# Side-chain swaps in a minibinder against ribosomal protein S8

The target was ribosomal protein S8 from Chloropicon.

Target sequence: MNTFSNFYSRVQNAQRLGDPLVSMPWTHKTWRLAIALKRLKYIEDFEISSKSEKSKGNFKKDFPKILLHLIPGGFSYLKQVSKPSRRVYRKAKDIKIHERPYGSFIVSTNLGLLSCQEAKTMNLGGEVLCEVY

Starting binder sequence: GKEKELEEKREEILRNVLFDMLRELIRDLIVLEKEGEKADDIEEHKRLTKKAKKIFNKISKKHEKRAKRKLKKLQ

Backbone model:
Amino acid sequence: MNTFSNFYSRVQNAQRLGDPLVSMPWTHKTWRLAIALKRLKYIEDFEISSKSEKSKGNFKKDFPKILLHLIPGGFSYLKQVSKPSRRVYRKAKDIKIHERPYGSFIVSTNLGLLSCQEAKTMNLGGEVLCEVY
Amino acid sequence: GKEKELEEKREEILRNVLFDMLRELIRDLIVLEKEGEKADDIEEHKRLTKKAKKIFNKISKKHEKRAKRKLKKLQ
């Protein structure tokens, strides 16, 4: 199952509908992306929740979630760029600044998740995860 | 003219402050992300999340003040 593709669809749908909250499974990747979105001010905040539905067993049935707190109008577009079926990588010199003033591409570099503007400034390339504006 | 020269100096100041800020931010967050990769406990990830938010707020505020001071000296 591709957690990143479900993540982008869920978040974009919630933002389009004006929902203030969206939840998804917690993973290291979604956690890193939530940190990046919060840091870049595309979302208000996020938190990790352990609200589990009725389940069997204590240890194996803990279902942690990430809850994103969305900003009304914080972004109008969020789409996956690099997919498992077709990865997208860019060298630092090939990274373009997003045409919209508040838009960006989020790039997974060896030093962390950065906006395209930040990656260019630090002369870092990587996998282009998504576009947000 | 002097207006163009002043604007170029302002842009250089802001660019240099941004670079310094990103160096500090990357250094601190990469350590935190590696701790999160190793953590198996949701409470540890909650703690790391609070720490991450504090780190970027602190670094951002520090360099915002730095930029303001440098721009005032230019005037």

All structures and binding changes described here were predicted by computer, and none was measured in the lab.

## Step 1: Lys46Val

For the Lys46Val variant, predicted affinity declined, so the starting design remained the running best. On the binder's second helix, both lysine and valine rested against the target's Ile48. The contacts did not explain the loss, though a short, beta-branched side chain may have suited this helical site less well.

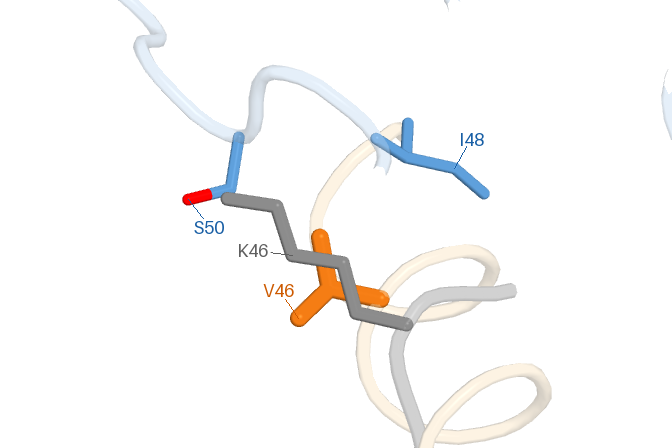
Lys46Val beside target Ile48 and Ser50, with the old side chain in gray, the new one in orange and target residues in blue. Throughout, dashed lines are the polar contacts of just the one model drawn; some don't hold up in repeat predictions, and the text doesn't count them.

## Step 2: Glu33Asp

The modelled outcome of Glu33Asp for target engagement was essentially no change. This first-helix position kept its salt bridge to the target's Arg32, and aspartate also packed against that arginine. Either acid apparently could reach the positive charge, and glutamate stayed.

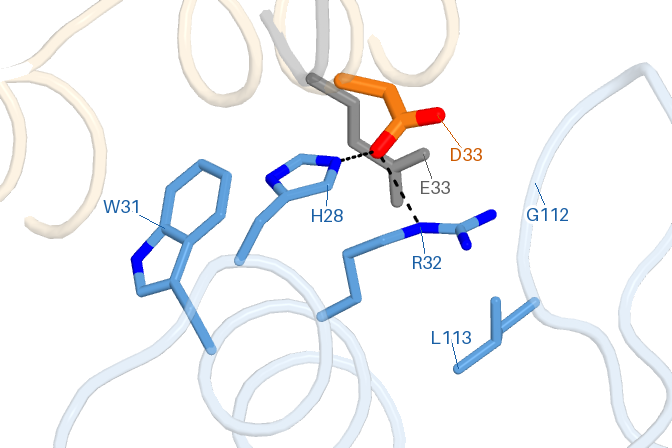
Glu33Asp with target His28, Trp31, Arg32, Gly112 and Leu113.

## Step 3: Ile30Lys

Binding-wise, the Ile30Lys variant was predicted to be impaired, and it was dropped. Isoleucine on the first helix had nestled against the target's Leu111, whereas lysine hydrogen-bonded to the backbone of neighbouring Asn110. The polar bond probably did not repay the lost hydrophobic contact.

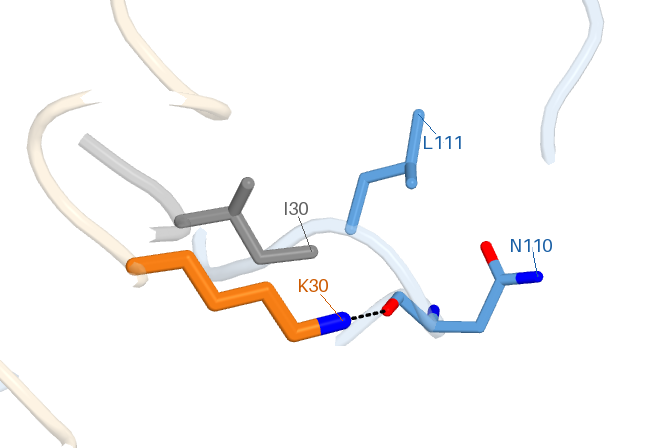
Ile30Lys next to target Asn110 and Leu111.

## Step 4: Arg23Lys

Arg23Lys came out as probably indistinguishable from the running best in predicted binding. Both side chains only grazed the target's Met122 from the first helix, so trading one positive residue for another likely had little to disturb. Arginine was retained.

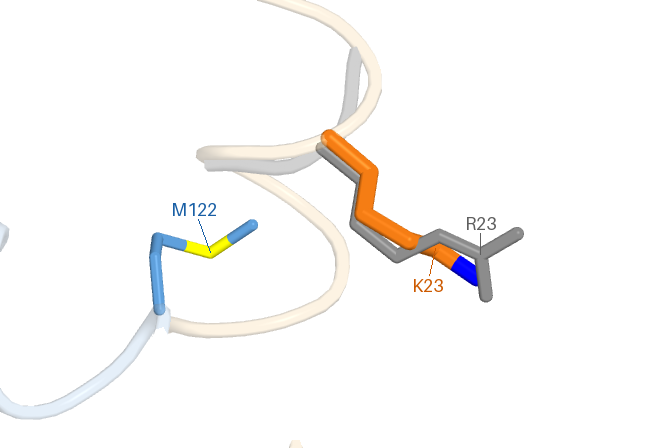
Arg23Lys near target Met122.

## Step 5: Thr49Phe

The Thr49Phe variant was predicted to lose much of its affinity and was discarded. From the second helix, threonine had hydrogen-bonded to the target's Trp31 and packed against its Phe46. The variant could not be placed on the target with confidence. Phenylalanine lacks the hydroxyl for that bond and may also have been too bulky.

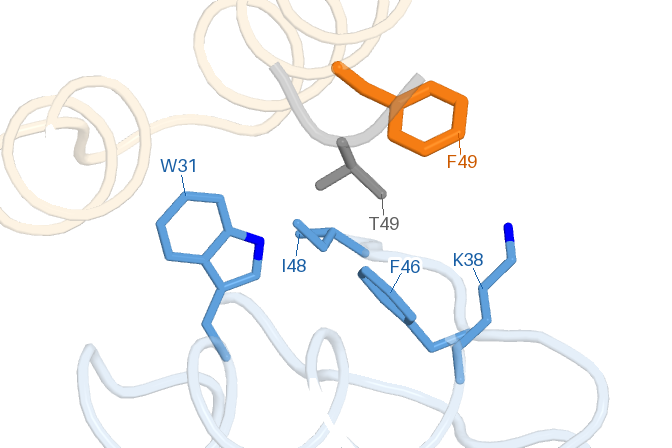
Thr49Phe with target Trp31, Lys38, Phe46 and Ile48.

## Step 6: Ile26Trp

Set against Ile26Trp, the running best remained by far the better predicted binder. Isoleucine on the first helix had filled a hydrophobic patch formed by the target's Leu111, Leu114 and Met122. No reliable arrangement emerged with tryptophan, whose double ring plausibly needed more room than the patch offered.

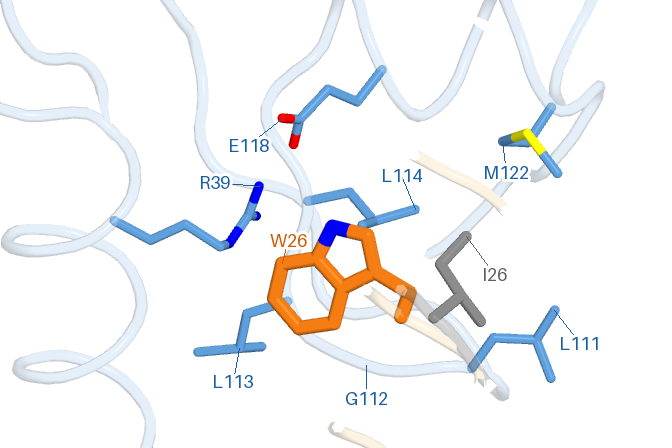
Ile26Trp laid onto the earlier design's pose, with target residues including Leu111, Leu114 and Met122.

## Step 7: Leu48Trp

For the Leu48Trp variant, computed affinity fell sharply, and leucine stayed. That second-helix leucine had leaned on the target's Trp31. The variant's position on the target was uncertain, so crowding between two large rings was only a possible explanation.

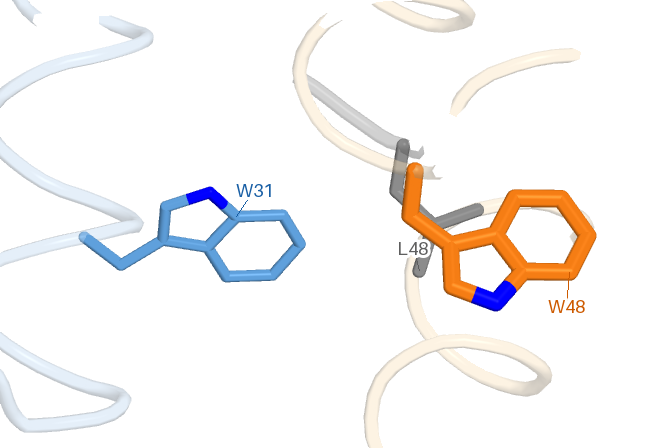
Leu48Trp beside target Trp31.

## Step 8: Leu18Trp

The predicted outcome of Leu18Trp for target engagement was an improvement, making this variant the running best. Leucine on the first helix had scarcely reached the target's Thr121, while tryptophan lay against target Gln117, Glu118 and Thr121. Its broad ring presumably covered surface beyond leucine's reach, since even polar residues offer carbon atoms to pack against.

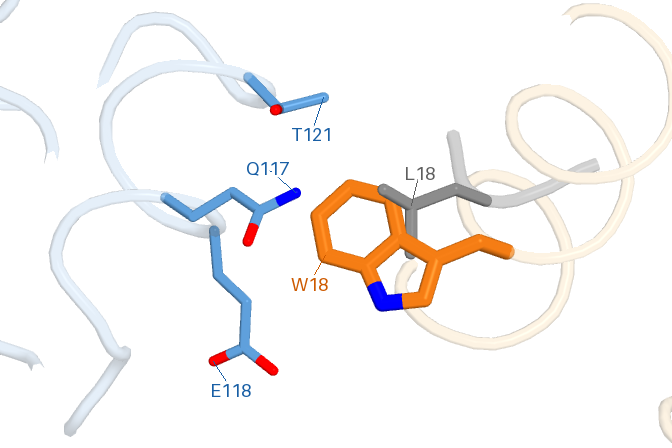
Leu18Trp with target Gln117, Glu118 and Thr121.

## Step 9: Leu22Arg

In modelled binding, the Leu22Arg variant was about unchanged, and it was not kept. Leucine on the first helix had packed against the target's Glu118 and Met122. Arginine made a salt bridge to target Glu118 and a hydrogen bond to Ser115, but sat near the like charge of target Arg39.

Elsewhere, binder Ile26 and Gly36 gained contacts while Trp18 and Phe19 lost some. The gains and costs seemed to cancel.

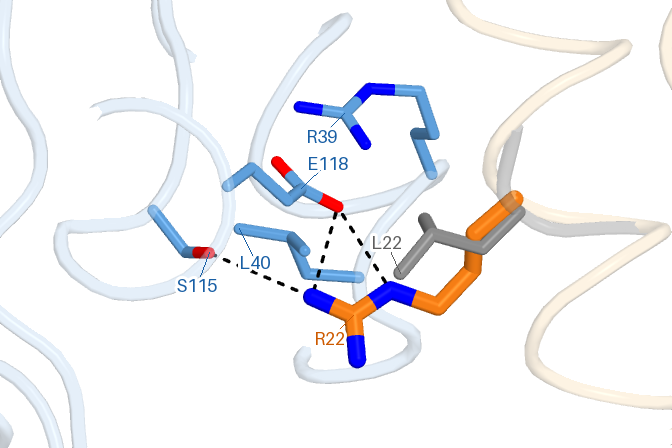
Leu22Arg, with the old binder laid onto the new pose, among target Arg39, Leu40, Ser115 and Glu118.

## Step 10: Ile26Leu

Ile26Leu registered as probably level with the running best in predicted affinity, so isoleucine stayed. Leucine held on to the target's Leu114 but gave up its Leu111 and Met122. A hydrophobic side chain of the same size was apparently enough.

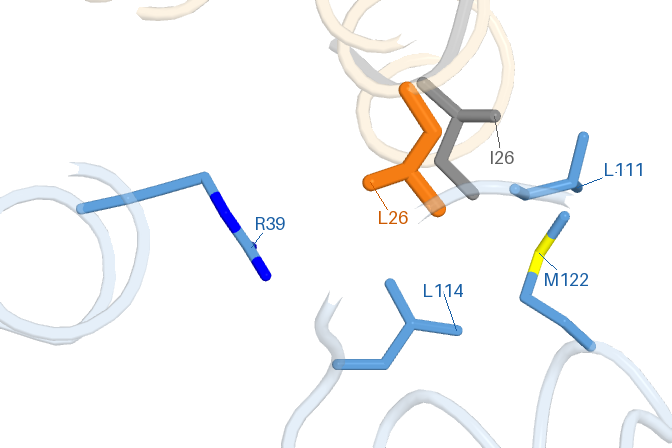
Ile26Leu with target Arg39, Leu111, Leu114 and Met122.

## Step 11: Glu37Asn

The Glu37Asn variant was expected to keep roughly the affinity of the running best and was not adopted. Glutamate, late in the first helix, had touched the target's His28. Asparagine found no lasting partner, while binder His45 picked up target Trp31. The glutamate contact looked dispensable.

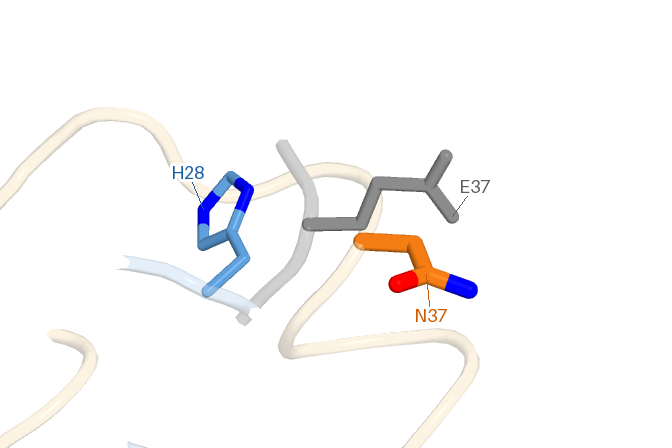
Glu37Asn near target His28.

## Step 12: Leu32Ala

Compared with Leu32Ala, the running best was the much stronger predicted binder and kept its place. Leucine on the first helix had packed against the target's Trp31, which alanine hardly reached, and binder Phe19 also lost target Met122. Trimming the side chain probably left a gap beside the tryptophan ring.

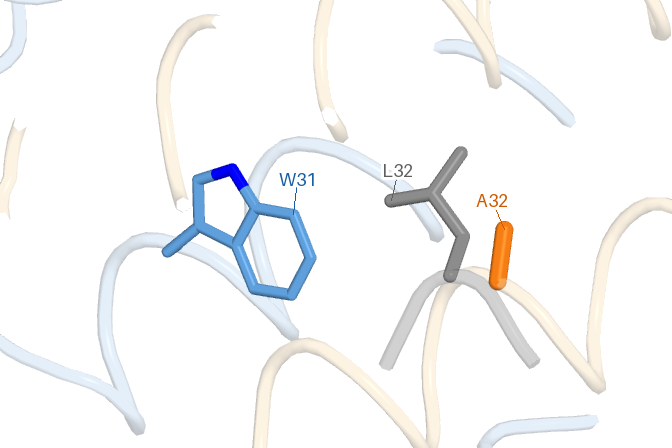
Leu32Ala beside target Trp31.

## Step 13: Lys46Met

For the Lys46Met variant, predicted affinity held about steady, and lysine stayed. Methionine preserved the packing against the target's Ile48, and binder His45 gained contact with target Trp31. Together with the valine result, this suggested that a long, flexible side chain mattered more here than charge.

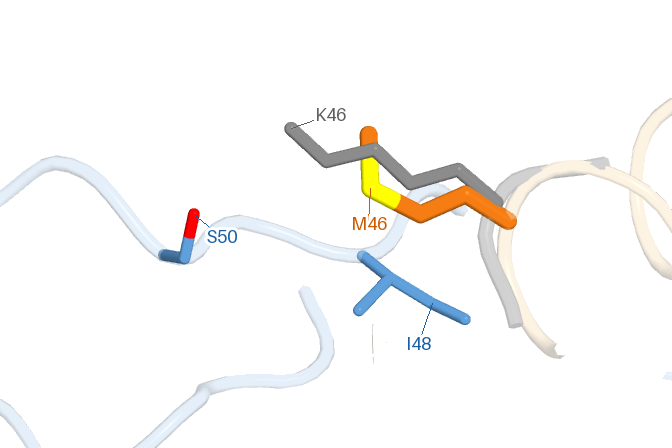
Lys46Met with target Ile48 and Ser50.

## Step 14: Trp18Thr

The computed outcome of Trp18Thr for target engagement was a large loss, so tryptophan was retained. Threonine kept none of the ring's contacts with the target's Gln117, Glu118 and Thr121, although binder Leu22 now reached Thr121. The small side chain was presumably too short to span the gap.

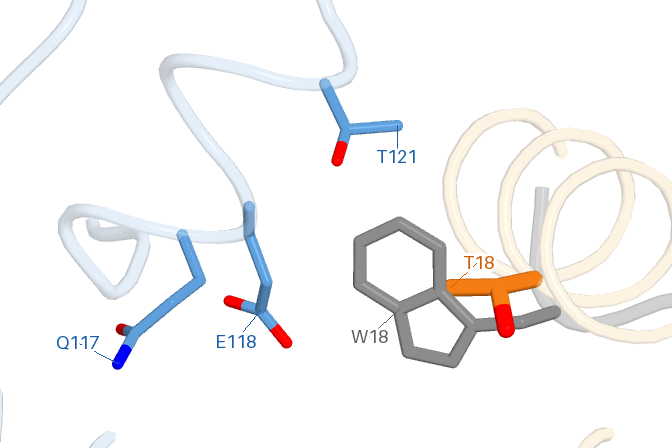
Trp18Thr with target Gln117, Glu118 and Thr121.

## Step 15: Phe56Met

Binding-wise, the Phe56Met variant was predicted to be improved, and it became the running best. Phenylalanine on the second helix had contacted the target's Ile35, Lys38 and Arg39. Methionine kept Lys38 and Arg39, and binder His45 gained target Trp31. The contacts gave no clear reason for the gain, but a flexible chain may have fitted those long side chains better than a rigid ring.

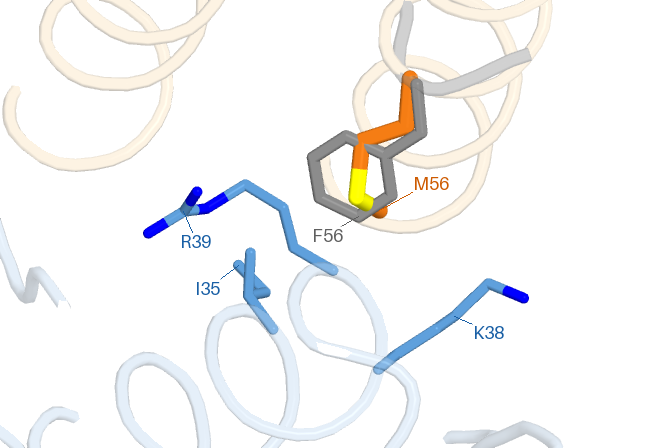
Phe56Met beside target Ile35, Lys38 and Arg39.

## Step 16: Leu22Asn

Leu22Asn was flagged in the predictions as probably far looser than the running best and was dropped. Asparagine traded leucine's packing against the target's Glu118 and Met122 for a hydrogen bond to its Arg39, which binder Leu29 also came to touch. Meanwhile, binder Trp18, Phe19 and Ile26 lost target Thr121, Met122 and Leu111, respectively. The new bond apparently could not cover those losses.

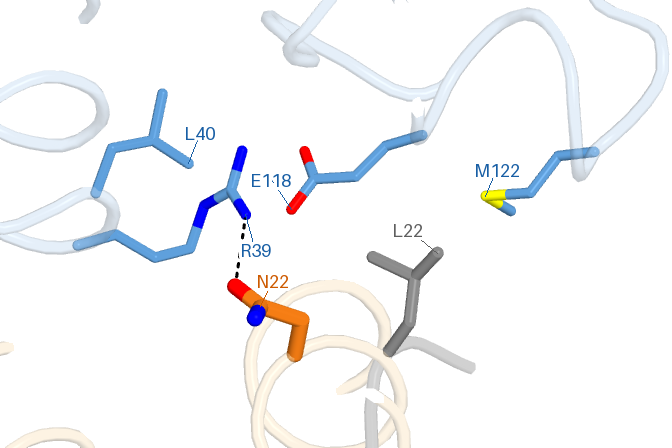
Leu22Asn with target Arg39, Leu40, Glu118 and Met122.

## Step 17: Leu22Gln

The Leu22Gln variant was predicted to gain affinity and took over as the running best. Glutamine also gave up leucine's packing, but it hydrogen-bonded to both the backbone and the side chain of the target's Arg39. Being one carbon longer than asparagine may have made that possible.

Nearby contacts shifted too. Binder Trp18 moved from target Glu118 and Thr121 to Lys41, binder Phe19 left Thr121, and binder Ile26 gained target Arg39 and Glu118.

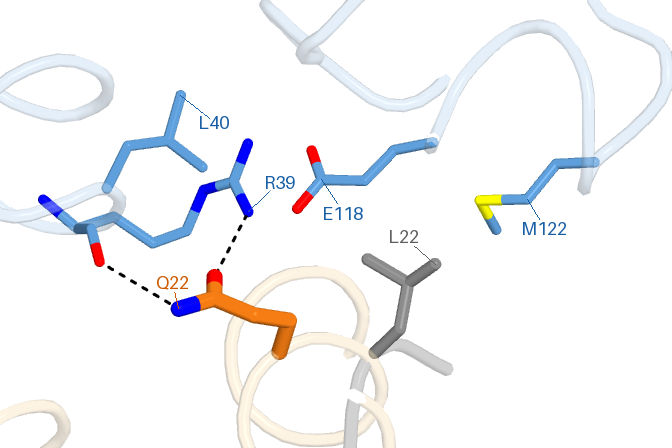
Leu22Gln with target Arg39, Leu40, Glu118 and Met122.

## Step 18: Leu25Ala

Against Leu25Ala, the running best remained far ahead in modelled binding. Both leucine and alanine touched the target's Arg39 from the first helix, but binder Ile26 lost target Met122 while binder Met56 gained Arg39. These modest shifts did not fully explain the drop, though leucine's bulk may have braced the surrounding packing.

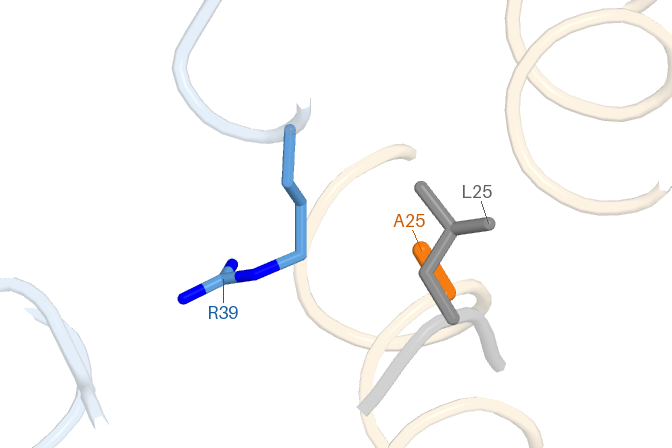
Leu25Ala next to target Arg39.

## Step 19: His45Arg

For the His45Arg variant, computed affinity stayed about level, and histidine was kept. On the second helix, it had contacted the target's Trp26, His28 and Trp31 and hydrogen-bonded to His28. Arginine retained only Trp26, and binder Leu29 and Lys46 lost contacts as well. In possible compensation, the backbones of binder Glu33 and Glu37 bonded to target His28, and binder Thr49 reached target Ile48.

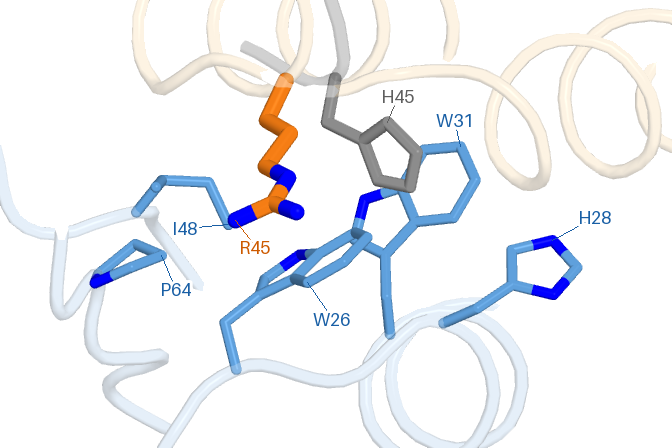
His45Arg among target Trp26, His28, Trp31, Ile48 and Pro64.

## The design with Leu18Trp, Leu22Gln and Phe56Met

The best design overall came from step 17 and carried these three swaps. It was predicted to bind far better than the start, with a confidently modelled interface.

Final binder sequence: GKEKELEEKREEILRNVWFDMQRELIRDLIVLEKEGEKADDIEEHKRLTKKAKKIMNKISKKHEKRAKRKLKKLQ

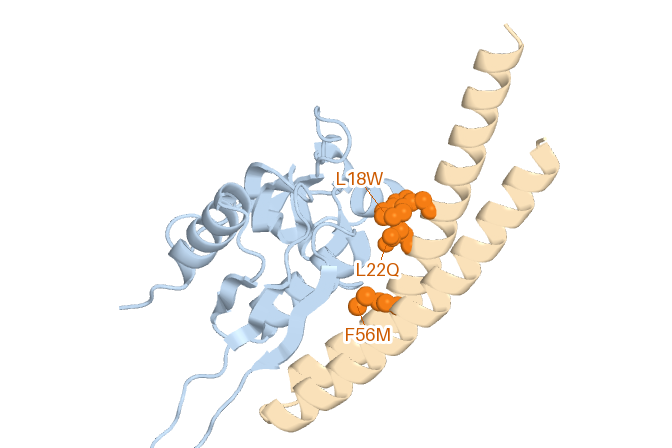
The whole final complex, with the target pale blue, the binder pale orange and the side chains from Leu18Trp, Leu22Gln and Phe56Met as orange spheres.

## What this target wants from a binder

On the binder's first helix, the predictions favored a large ring at position 18, where tryptophan finally lay against target Leu40 and Lys41, and glutamine at 22 to hydrogen-bond with target Arg39. They favored medium-sized hydrophobic side chains at 25, 26 and 30, facing target Arg39 and the Leu111, Leu114 and Met122 patch, and leucine over alanine at 32. Either acid served at 33, opposite target Arg32.

On the second helix, they favored Leu48 and Thr49 against target Trp31, a long side chain at 46 over target Ile48, and methionine at 56, which ended up against target Ile35 and Lys38. Binder Ile42 added packing and Lys53 formed a salt bridge with target Asp45, but neither was varied. Binder positions 23, 37 and 45 each tolerated the one alternative tried.

The predictions argued against bulky aromatics at binder positions 26, 48 and 49, small side chains at 18, 25 and 32, lysine at 30 and valine at 46. They also warned against treating similar residues as interchangeable: at 22, glutamine improved predicted binding, while the slightly shorter asparagine weakened it greatly.